How does a small protein hold on to a surface that offers two different kinds of footing? One part of this site is a set of strands whose backbone can pair with a binder's own strand, edged with aromatic rings and positively charged arginines. The other is a greasy patch of leucine, valine and proline. A binder has to satisfy both at once, matching polar groups along the strands and keeping the oily patch covered.

The target is the single-stranded DNA-binding protein from Nocardia, or perhaps one domain of it. Every structure and every ranking described here is a computer prediction; nothing has been tested at the bench.

The target's sequence: MREKDSLWKCPTDRVLVGREHRGDENGTTRYRYARLVLGEGEDALTAAVSQGEWSSPIRESKSRFVANRGEVLIGREHQGDESGVTRYLVGTVSVDDRPVAFTDTGWSESVPESASQLVARDGEVMVGRSHSGDENGSTQHQNAAPTLPD

The binder that serves as the first parent sequence: RRRRLKPPSVGVTVMGADGSQFTFDSSADADAYLEAFLRDPSSVPGVEKLSPRERRSLARIAEASR

### V10N with G11R

What happens when V10N and G11R enter the parent sequence together? The variant ranks lower, so the parent sequence stays. V10 sits in a loop, where it touches the target's V17 and R32. G11 begins the binder's second strand and pairs backbone to backbone with the target's Y33. The variant's predicted pose is too uncertain to show what replaces these contacts. One plausible reason is that R11 adds positive charge close to the target's R32, but the two substitutions are not separated.

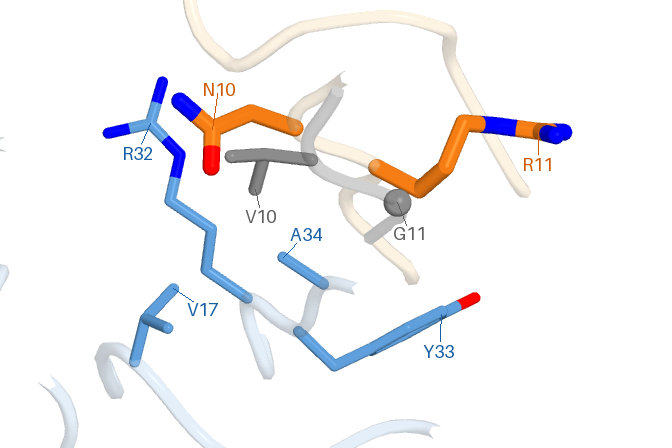
Close-up of V10N and G11R with the target's V17, R32, Y33 and A34; the old side chains are gray, the new ones orange and the target's residues blue. Here and below, any dashes link polar atoms that lie close in one sampled model; the discussion ignores those that don't recur across predictions.

### V12A with M15W

Can strand 2 take a smaller residue at one position and a larger one at another? With V12A and M15W together, the variant is a poorer predicted binder, and the parent sequence is kept. V12 lies against the target's R30. M15 touches the target's W8 and Y31, and its backbone pairs with T29. No reliable pose shows what A12 and W15 do instead. The bulk of tryptophan may be hard to fit between those two rings, though the pair leaves the blame unassigned.

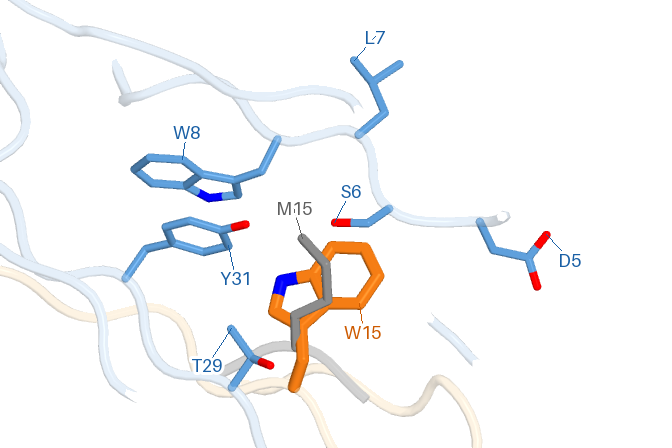
Close-up of M15W with the target's D5, S6, L7, W8, T29 and Y31.

### F24V with D31E

Does an acid one carbon longer serve as well as aspartate when F24V is made alongside D31E? By the model, this variant is less likely to bind, and the parent sequence does not change. D31, on helix 1, forms a salt bridge with the target's R30, while F24, on strand 3, only grazes Y33. Glutamate keeps the negative charge, so charge alone does not explain the drop. Its extra length may suit R30 less well, but the modelled pose is too unsure to confirm this, and F24V could also matter.

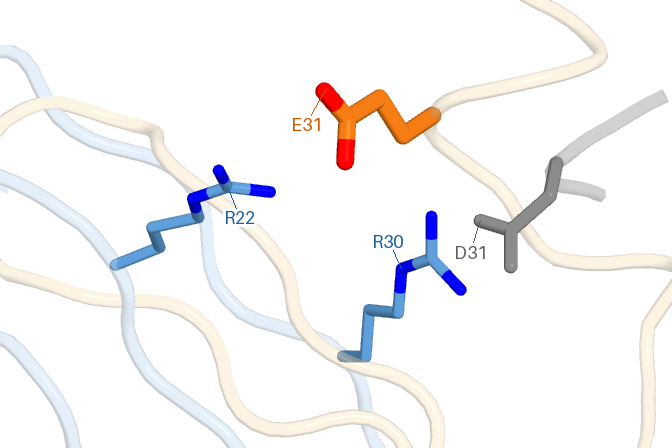
Close-up of D31E, laid onto the earlier design's pose, with the target's R22 and R30.

### T23P with A64Q

What do a proline on strand 3 and a glutamine on helix 2 bring, as T23P and A64Q? The predicted effect is strongly positive, and both substitutions are carried forward in a new parent sequence. A64 makes only slight contact with the target's R22. Q64 hydrogen-bonds to the backbone of N26 and to T28. Position 23 changes little, with a light touch on Y33 before and after. Glutamine can form hydrogen bonds that alanine's side chain cannot, which may account for part of the gain. Other contacts also appear, including one between the binder's T13 and the target's Y33, so A64Q cannot claim all the credit.

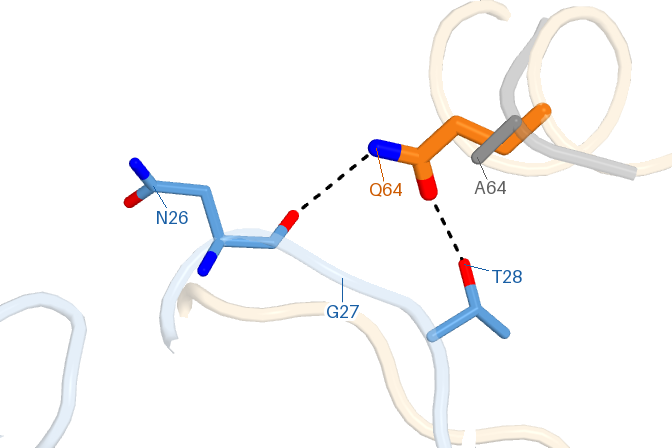
Close-up of A64Q with the target's N26, G27 and T28.

### T13W

Would a large ring do more than a small threonine in the middle of strand 2? T13W, made alone, scores far below the parent sequence, which therefore stands. T13 fits between the target's W8 and Y33, hydrogen-bonds to Y33, and pairs through its backbone with Y31. The variant has no dependable pose, so the fate of those contacts is unknown. Tryptophan is much larger and lacks threonine's hydroxyl, and either difference could make it unsuitable here.

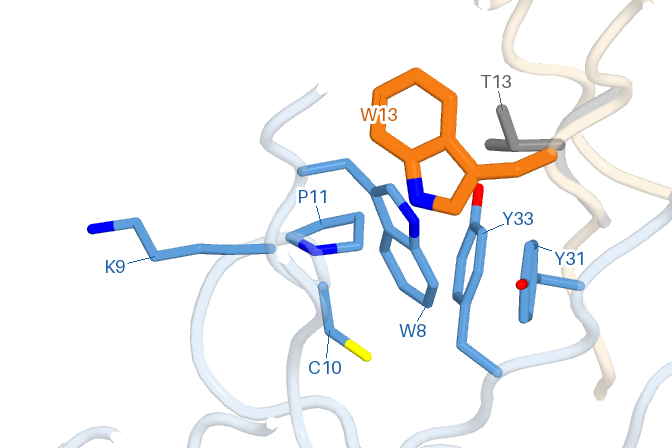
Close-up of T13W with the target's W8, K9, C10, P11, Y31 and Y33.

### P8K with L34Y

Can the loop proline give way to a charged residue, with P8K and L34Y made together? The variant ranks level with the parent sequence, which is retained. P8 rests against the target's V37. K8 still does, and its backbone now pairs with R35. L34, on helix 1, has only a faint contact with R30, and Y34 has no lasting one. Elsewhere the changes go both ways: R3 and R4 gain contacts near the target's chain end, while V10 loses V17 and R32. These gains and losses may roughly cancel.

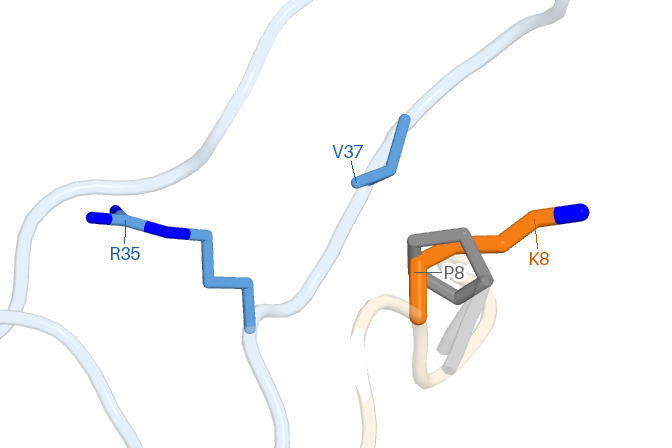
Close-up of P8K with the target's R35 and V37.

### P8L with F24Y

What if the same loop position becomes greasy instead, with P8L made beside F24Y? The predicted effect is sharply negative, and neither substitution is kept. In the parent sequence P8 touches the target's V37, and F24 lightly brushes Y33. No trustworthy pose is available for L8 or Y24. Leucine is nonpolar and could in principle still meet V37, so the old contacts do not explain so large a fall. Nor can the loss be pinned on one substitution.

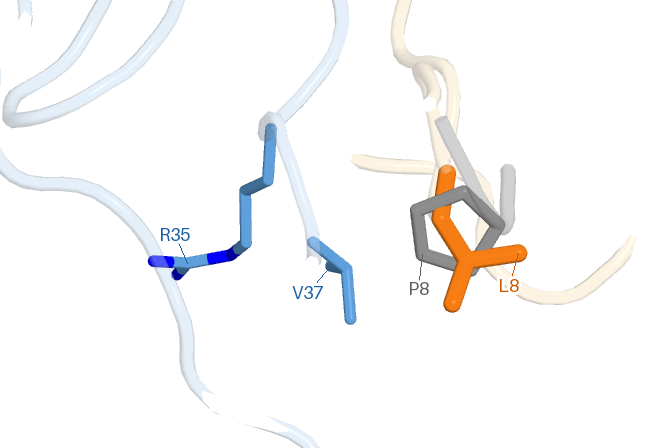
Close-up of P8L with the target's R35 and V37.

### V10Y with D18K

How does the site respond to a ring at position 10 and a reversed charge at position 18, through V10Y and D18K? This variant is a far poorer predicted binder, and the parent sequence remains. V10 nestles by the target's V17 and R32; D18, in another loop, has no stable contact. The new pose is not credible enough to read. Tyrosine is much bulkier than valine, which may crowd the small contact at position 10, but the charge reversal at position 18 could contribute too.

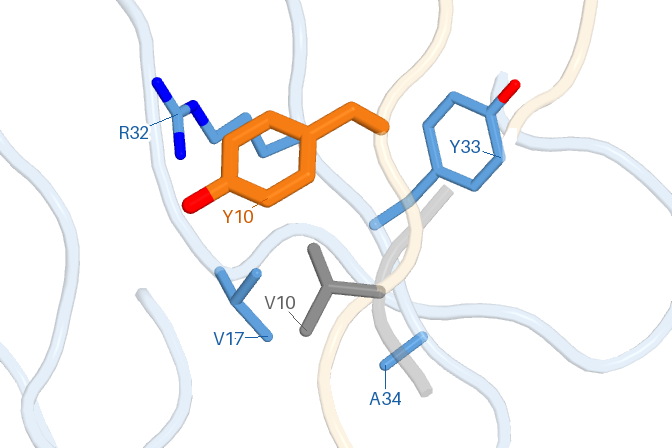
Close-up of V10Y, laid onto the earlier design's pose, with the target's V17, R32, Y33 and A34.

### R2I with M15Q

What changes when one arginine turns greasy and one methionine turns polar, as R2I and M15Q? By the model the variant is more likely to bind, and it becomes the parent sequence with both substitutions. R2, on strand 1, has no settled contact, whereas I2 lies against the target's T147. M15 touches W8 and Y31. Q15 gives up those contacts but hydrogen-bonds to the backbone of L7, while its own backbone still pairs with T29. A polar side chain may suit this strand edge better than methionine. R1 also gains contacts with D150, so the improvement belongs to the pair.

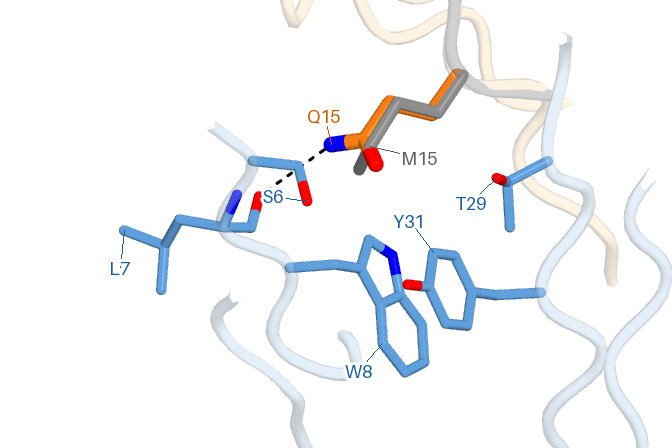
Close-up of M15Q with the target's S6, L7, W8, T29 and Y31.

### L5F

Is a bigger hydrophobic residue better on the greasy patch? L5F, tested alone, ranks lower, and leucine stays in the parent sequence. L5, on strand 1, covers the target's L36, V37, L38, V100, P146 and T147, and its backbone pairs with P146. F5 keeps all the side-chain contacts and adds V95, but loses the backbone pairing. R1 also loses D150, and R3 loses its backbone bond with L148. The larger ring may disturb how strand 1 lies on the target, so more greasy contact does not pay here.

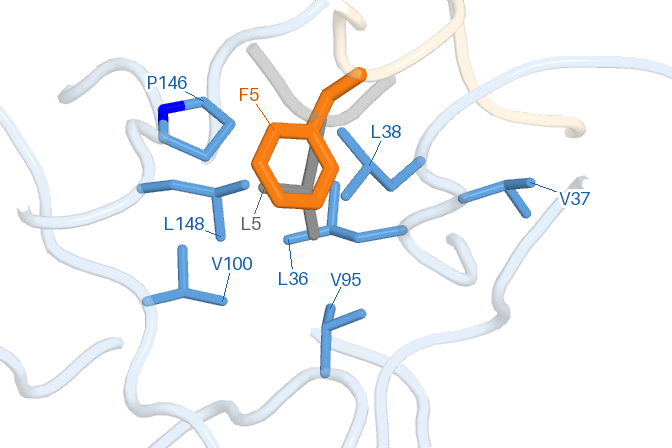
Close-up of L5F with the target's L36, V37, L38, V95, V100, P146 and L148.

### K6R

Does it matter which positive residue follows that leucine? With K6R the variant scores about even with the parent sequence, and lysine is kept. K6 lies in a loop and pairs through its backbone with the target's V37. R6 keeps that bond and adds a salt bridge with E40. Both side chains are positively charged, which may be why the exchange matters so little. The added salt bridge brings no clear predicted benefit.

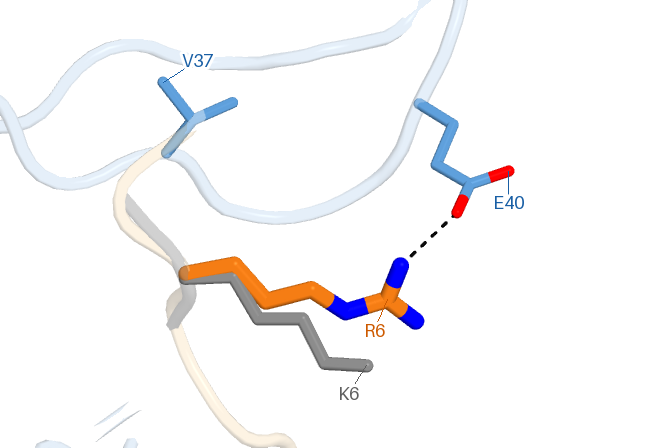
Close-up of K6R with the target's V37 and E40.

### R1K with Q21I

Can the first residue trade one positive charge for another while a strand glutamine turns greasy, through R1K and Q21I? The variant falls far below the parent sequence, which is unchanged. K1 keeps R1's backbone pairing and its contact with the target's D150. Q21, on strand 3, hydrogen-bonds to the backbone of L7 and touches W8, but I21 only skims both. Isoleucine's side chain cannot hydrogen-bond, so Q21I is the likelier source of the loss, although the two are not tested apart.

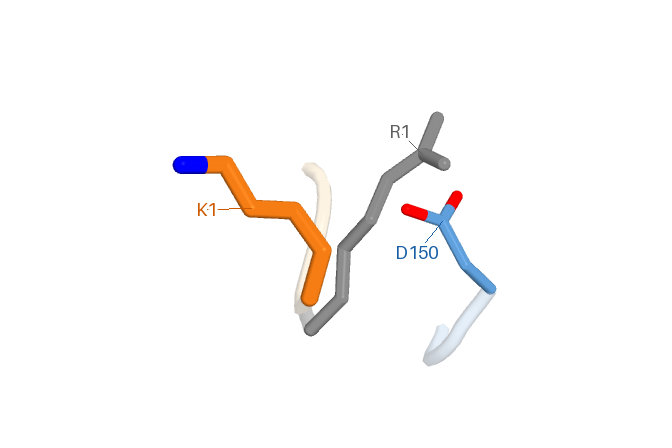
Close-up of R1K with the target's D150.

### V12W

Could tryptophan cover the target's arginines better than valine does? V12W, on its own, is far less likely to bind according to the model, so V12 stays. V12 lies against the target's R30 and R32, and its backbone hydrogen-bonds to Y33. The variant's pose is too doubtful to describe. Tryptophan's much greater size is a reasonable suspect on this close-lying strand.

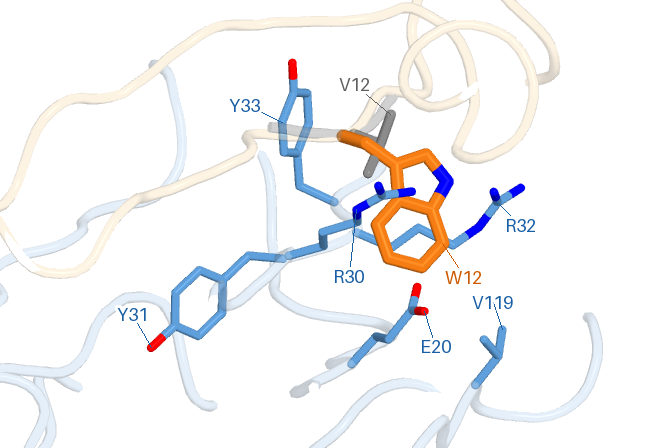
Close-up of V12W with the target's E20, R30, Y31, R32, Y33 and V119.

### L5I with Q64V

Will a differently branched side chain do at position 5 if Q64V is made with L5I? The predicted effect is strongly negative, and the parent sequence keeps both of its residues. I5 still covers most of the patch, exchanging T147 for L148, but loses the backbone pairing with P146. V64 touches G27 and gives up Q64's hydrogen bonds to T28 and the backbone of N26. R1 and I2 also lose their contacts. Valine's side chain cannot replace glutamine's hydrogen bonds, which may explain part of the fall; how much comes from L5I is unclear.

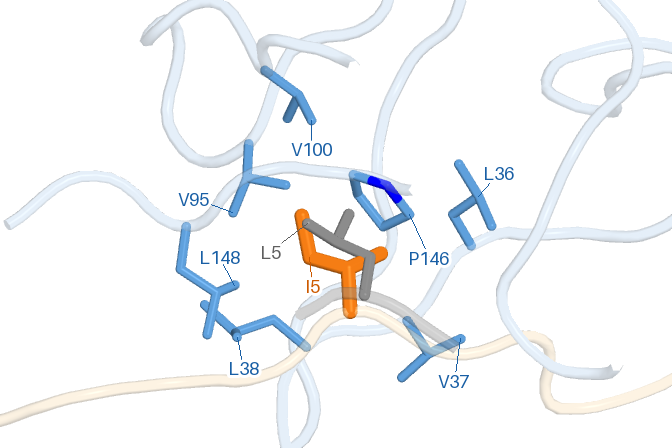
Close-up of L5I with the target's L36, V37, L38, V95, V100, P146 and L148.

### K6R with V12A

How much of valine's side chain is needed at position 12 when K6R and V12A are combined? The variant is neither better nor worse as a predicted binder, and the parent sequence is retained. A12 still touches the target's R30 and keeps the backbone bond to Y33, but loses R32. R6 keeps the backbone pairing with V37. Alanine is small and nonpolar like valine, so it may fill the same role with less contact. A new backbone bond from S27 to R30 could also offset the loss.

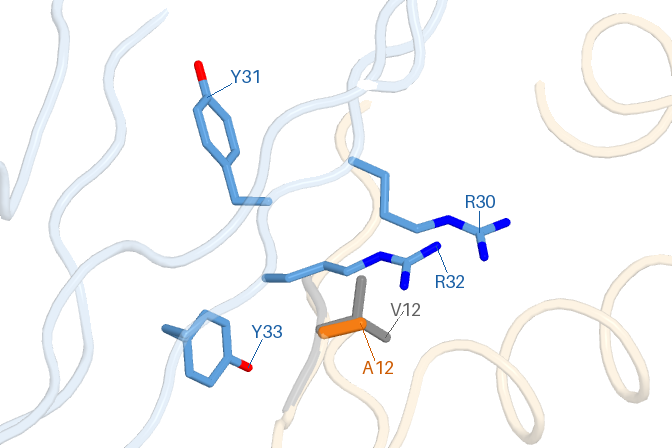
Close-up of V12A with the target's R30, Y31, R32 and Y33.

### R4Q with V12Q

What if two positions turn to glutamine at once, as R4Q and V12Q? This variant ranks far lower, and neither substitution is adopted. R4, on strand 1, hydrogen-bonds to the backbone of the target's G123 and touches A145. Q4 keeps the bond but shifts to T147. Q12 stays by R30 and R32 and gains a hydrogen bond to R30, yet loses the backbone bond to Y33. T13 loses its contact with Y33, and S27 its bond to R30. Making position 12 polar may be unfavorable, but the contacts do not account for the full size of the drop.

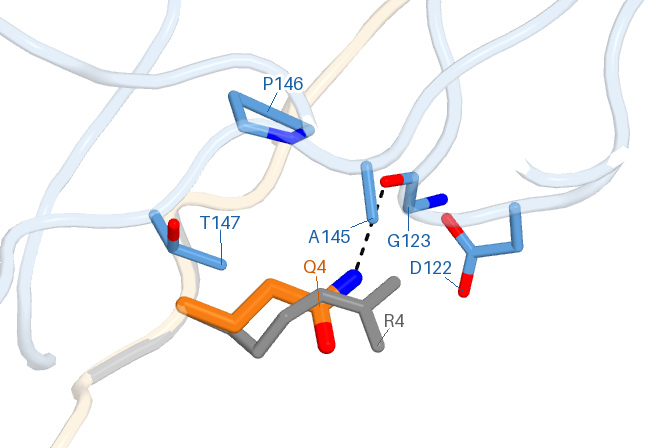
Close-up of R4Q with the target's D122, G123, A145, P146 and T147.

### S9V

Is there room for a greasier residue in the loop before strand 2? S9V leaves the ranking essentially where it was, and serine remains. S9 has only a passing contact with the target's Y33 and A34, while V9 settles against R32. In exchange, V10 leaves V17 and R32 for R14, and V12 loses its backbone bond to Y33. Valine's added nonpolar surface may help locally while these nearby losses cancel the benefit.

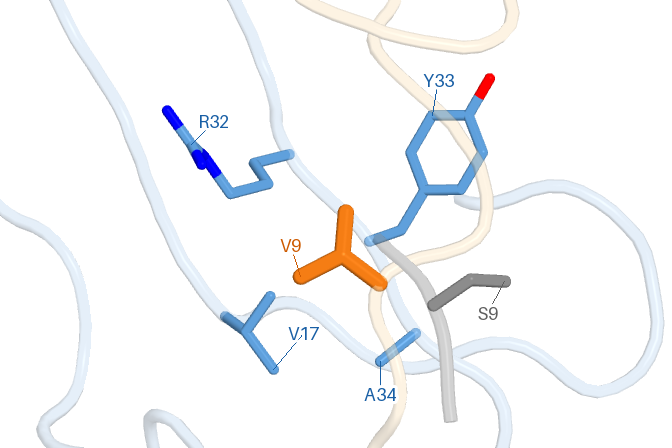
Close-up of S9V with the target's V17, R32, Y33 and A34.

### R53H with S65G

Do two positions at the margin of helix 2 matter, changed as R53H and S65G? The model sees no real difference, and the parent sequence goes on as before. R53 has a slight contact with the target's M1, and S65 one with R30. Both contacts disappear. They are so weak that losing them may simply cost little.

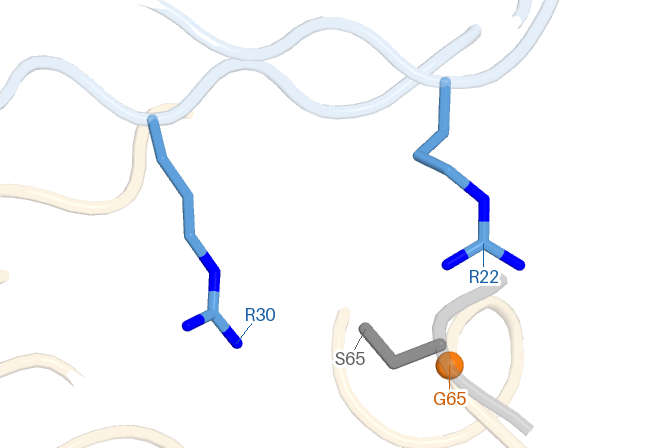
Close-up of S65G with the target's R22 and R30.

### G11A

Can the glycine at the start of strand 2 carry a side chain? G11A, made alone, scores above the parent sequence and replaces it. G11 pairs backbone to backbone with the target's Y33. A11 keeps that pairing and also rests against Y33, while V12 loses its own backbone bond to the same residue. Alanine's small nonpolar methyl group may add useful contact with the ring without demanding much space.

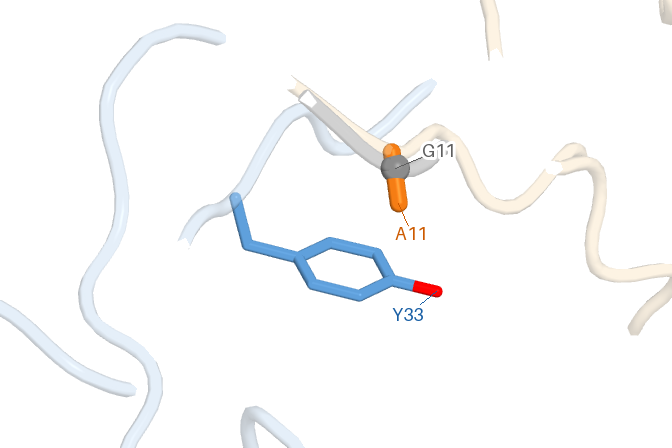
Close-up of G11A with the target's Y33.

### The design that stands at the end

Which sequence ranks highest overall? It is the last parent sequence, carrying R2I, G11A, M15Q, T23P and A64Q, and it is a far better predicted binder than the starting design.

Its sequence: RIRRLKPPSVAVTVQGADGSQFPFDSSADADAYLEAFLRDPSSVPGVEKLSPRERRSLARIAEQSR

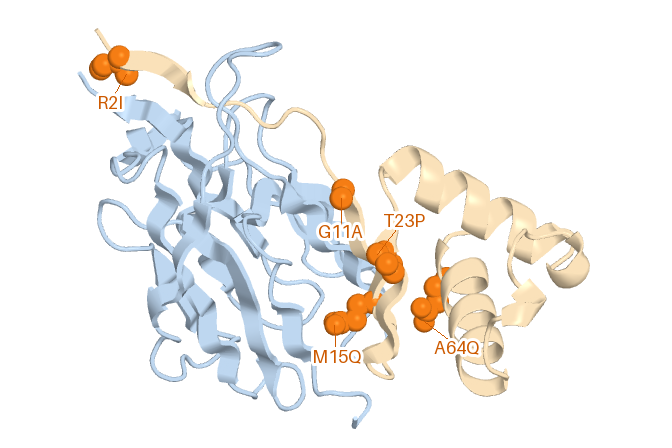
The whole final complex, with the target in pale blue, the binder in pale orange, and the side chains that differ from the start shown as orange spheres.

### What this target wants from a binder

Where does the modelled interface do its work? Much of it runs along strand 2, where backbone pairing with the target's T29, Y31 and Y33 calls for side chains that fit closely. The predictions favor alanine at position 11 and threonine at 13. At 12 they favor a small nonpolar residue: valine is best supported, and alanine holds level when paired with K6R. Tryptophan at 12 or 13 is strongly disfavored, each time as a single substitution.

What covers the greasy patch? Leucine at position 5. Phenylalanine ranks lower there on its own, and isoleucine appears only in a poor pair. Keeping the neighboring backbone bonds seems to matter as well as covering the patch.

Where do polar side chains belong? Glutamine at 15, 21 and 64 reaches the backbone of the target's L7 or N26, and the rankings agree with keeping it. The evidence is shared, however, because each of these positions was changed only alongside another. D31 is worth keeping opposite the target's R30, with the same caution.

Where is there freedom? Position 6 accepts lysine or arginine, and position 9 accepts serine or valine. Position 8 tolerates lysine beside L34Y, while leucine there appears only in a much poorer pair. R53H and S65G together change little.

What should be avoided? The predictions speak against bulky rings on strand 2, and against giving up glutamine's hydrogen bonds for greasy side chains. They also warn against judging a substitution by added contact alone: L5F gains a neighbor and still ranks lower.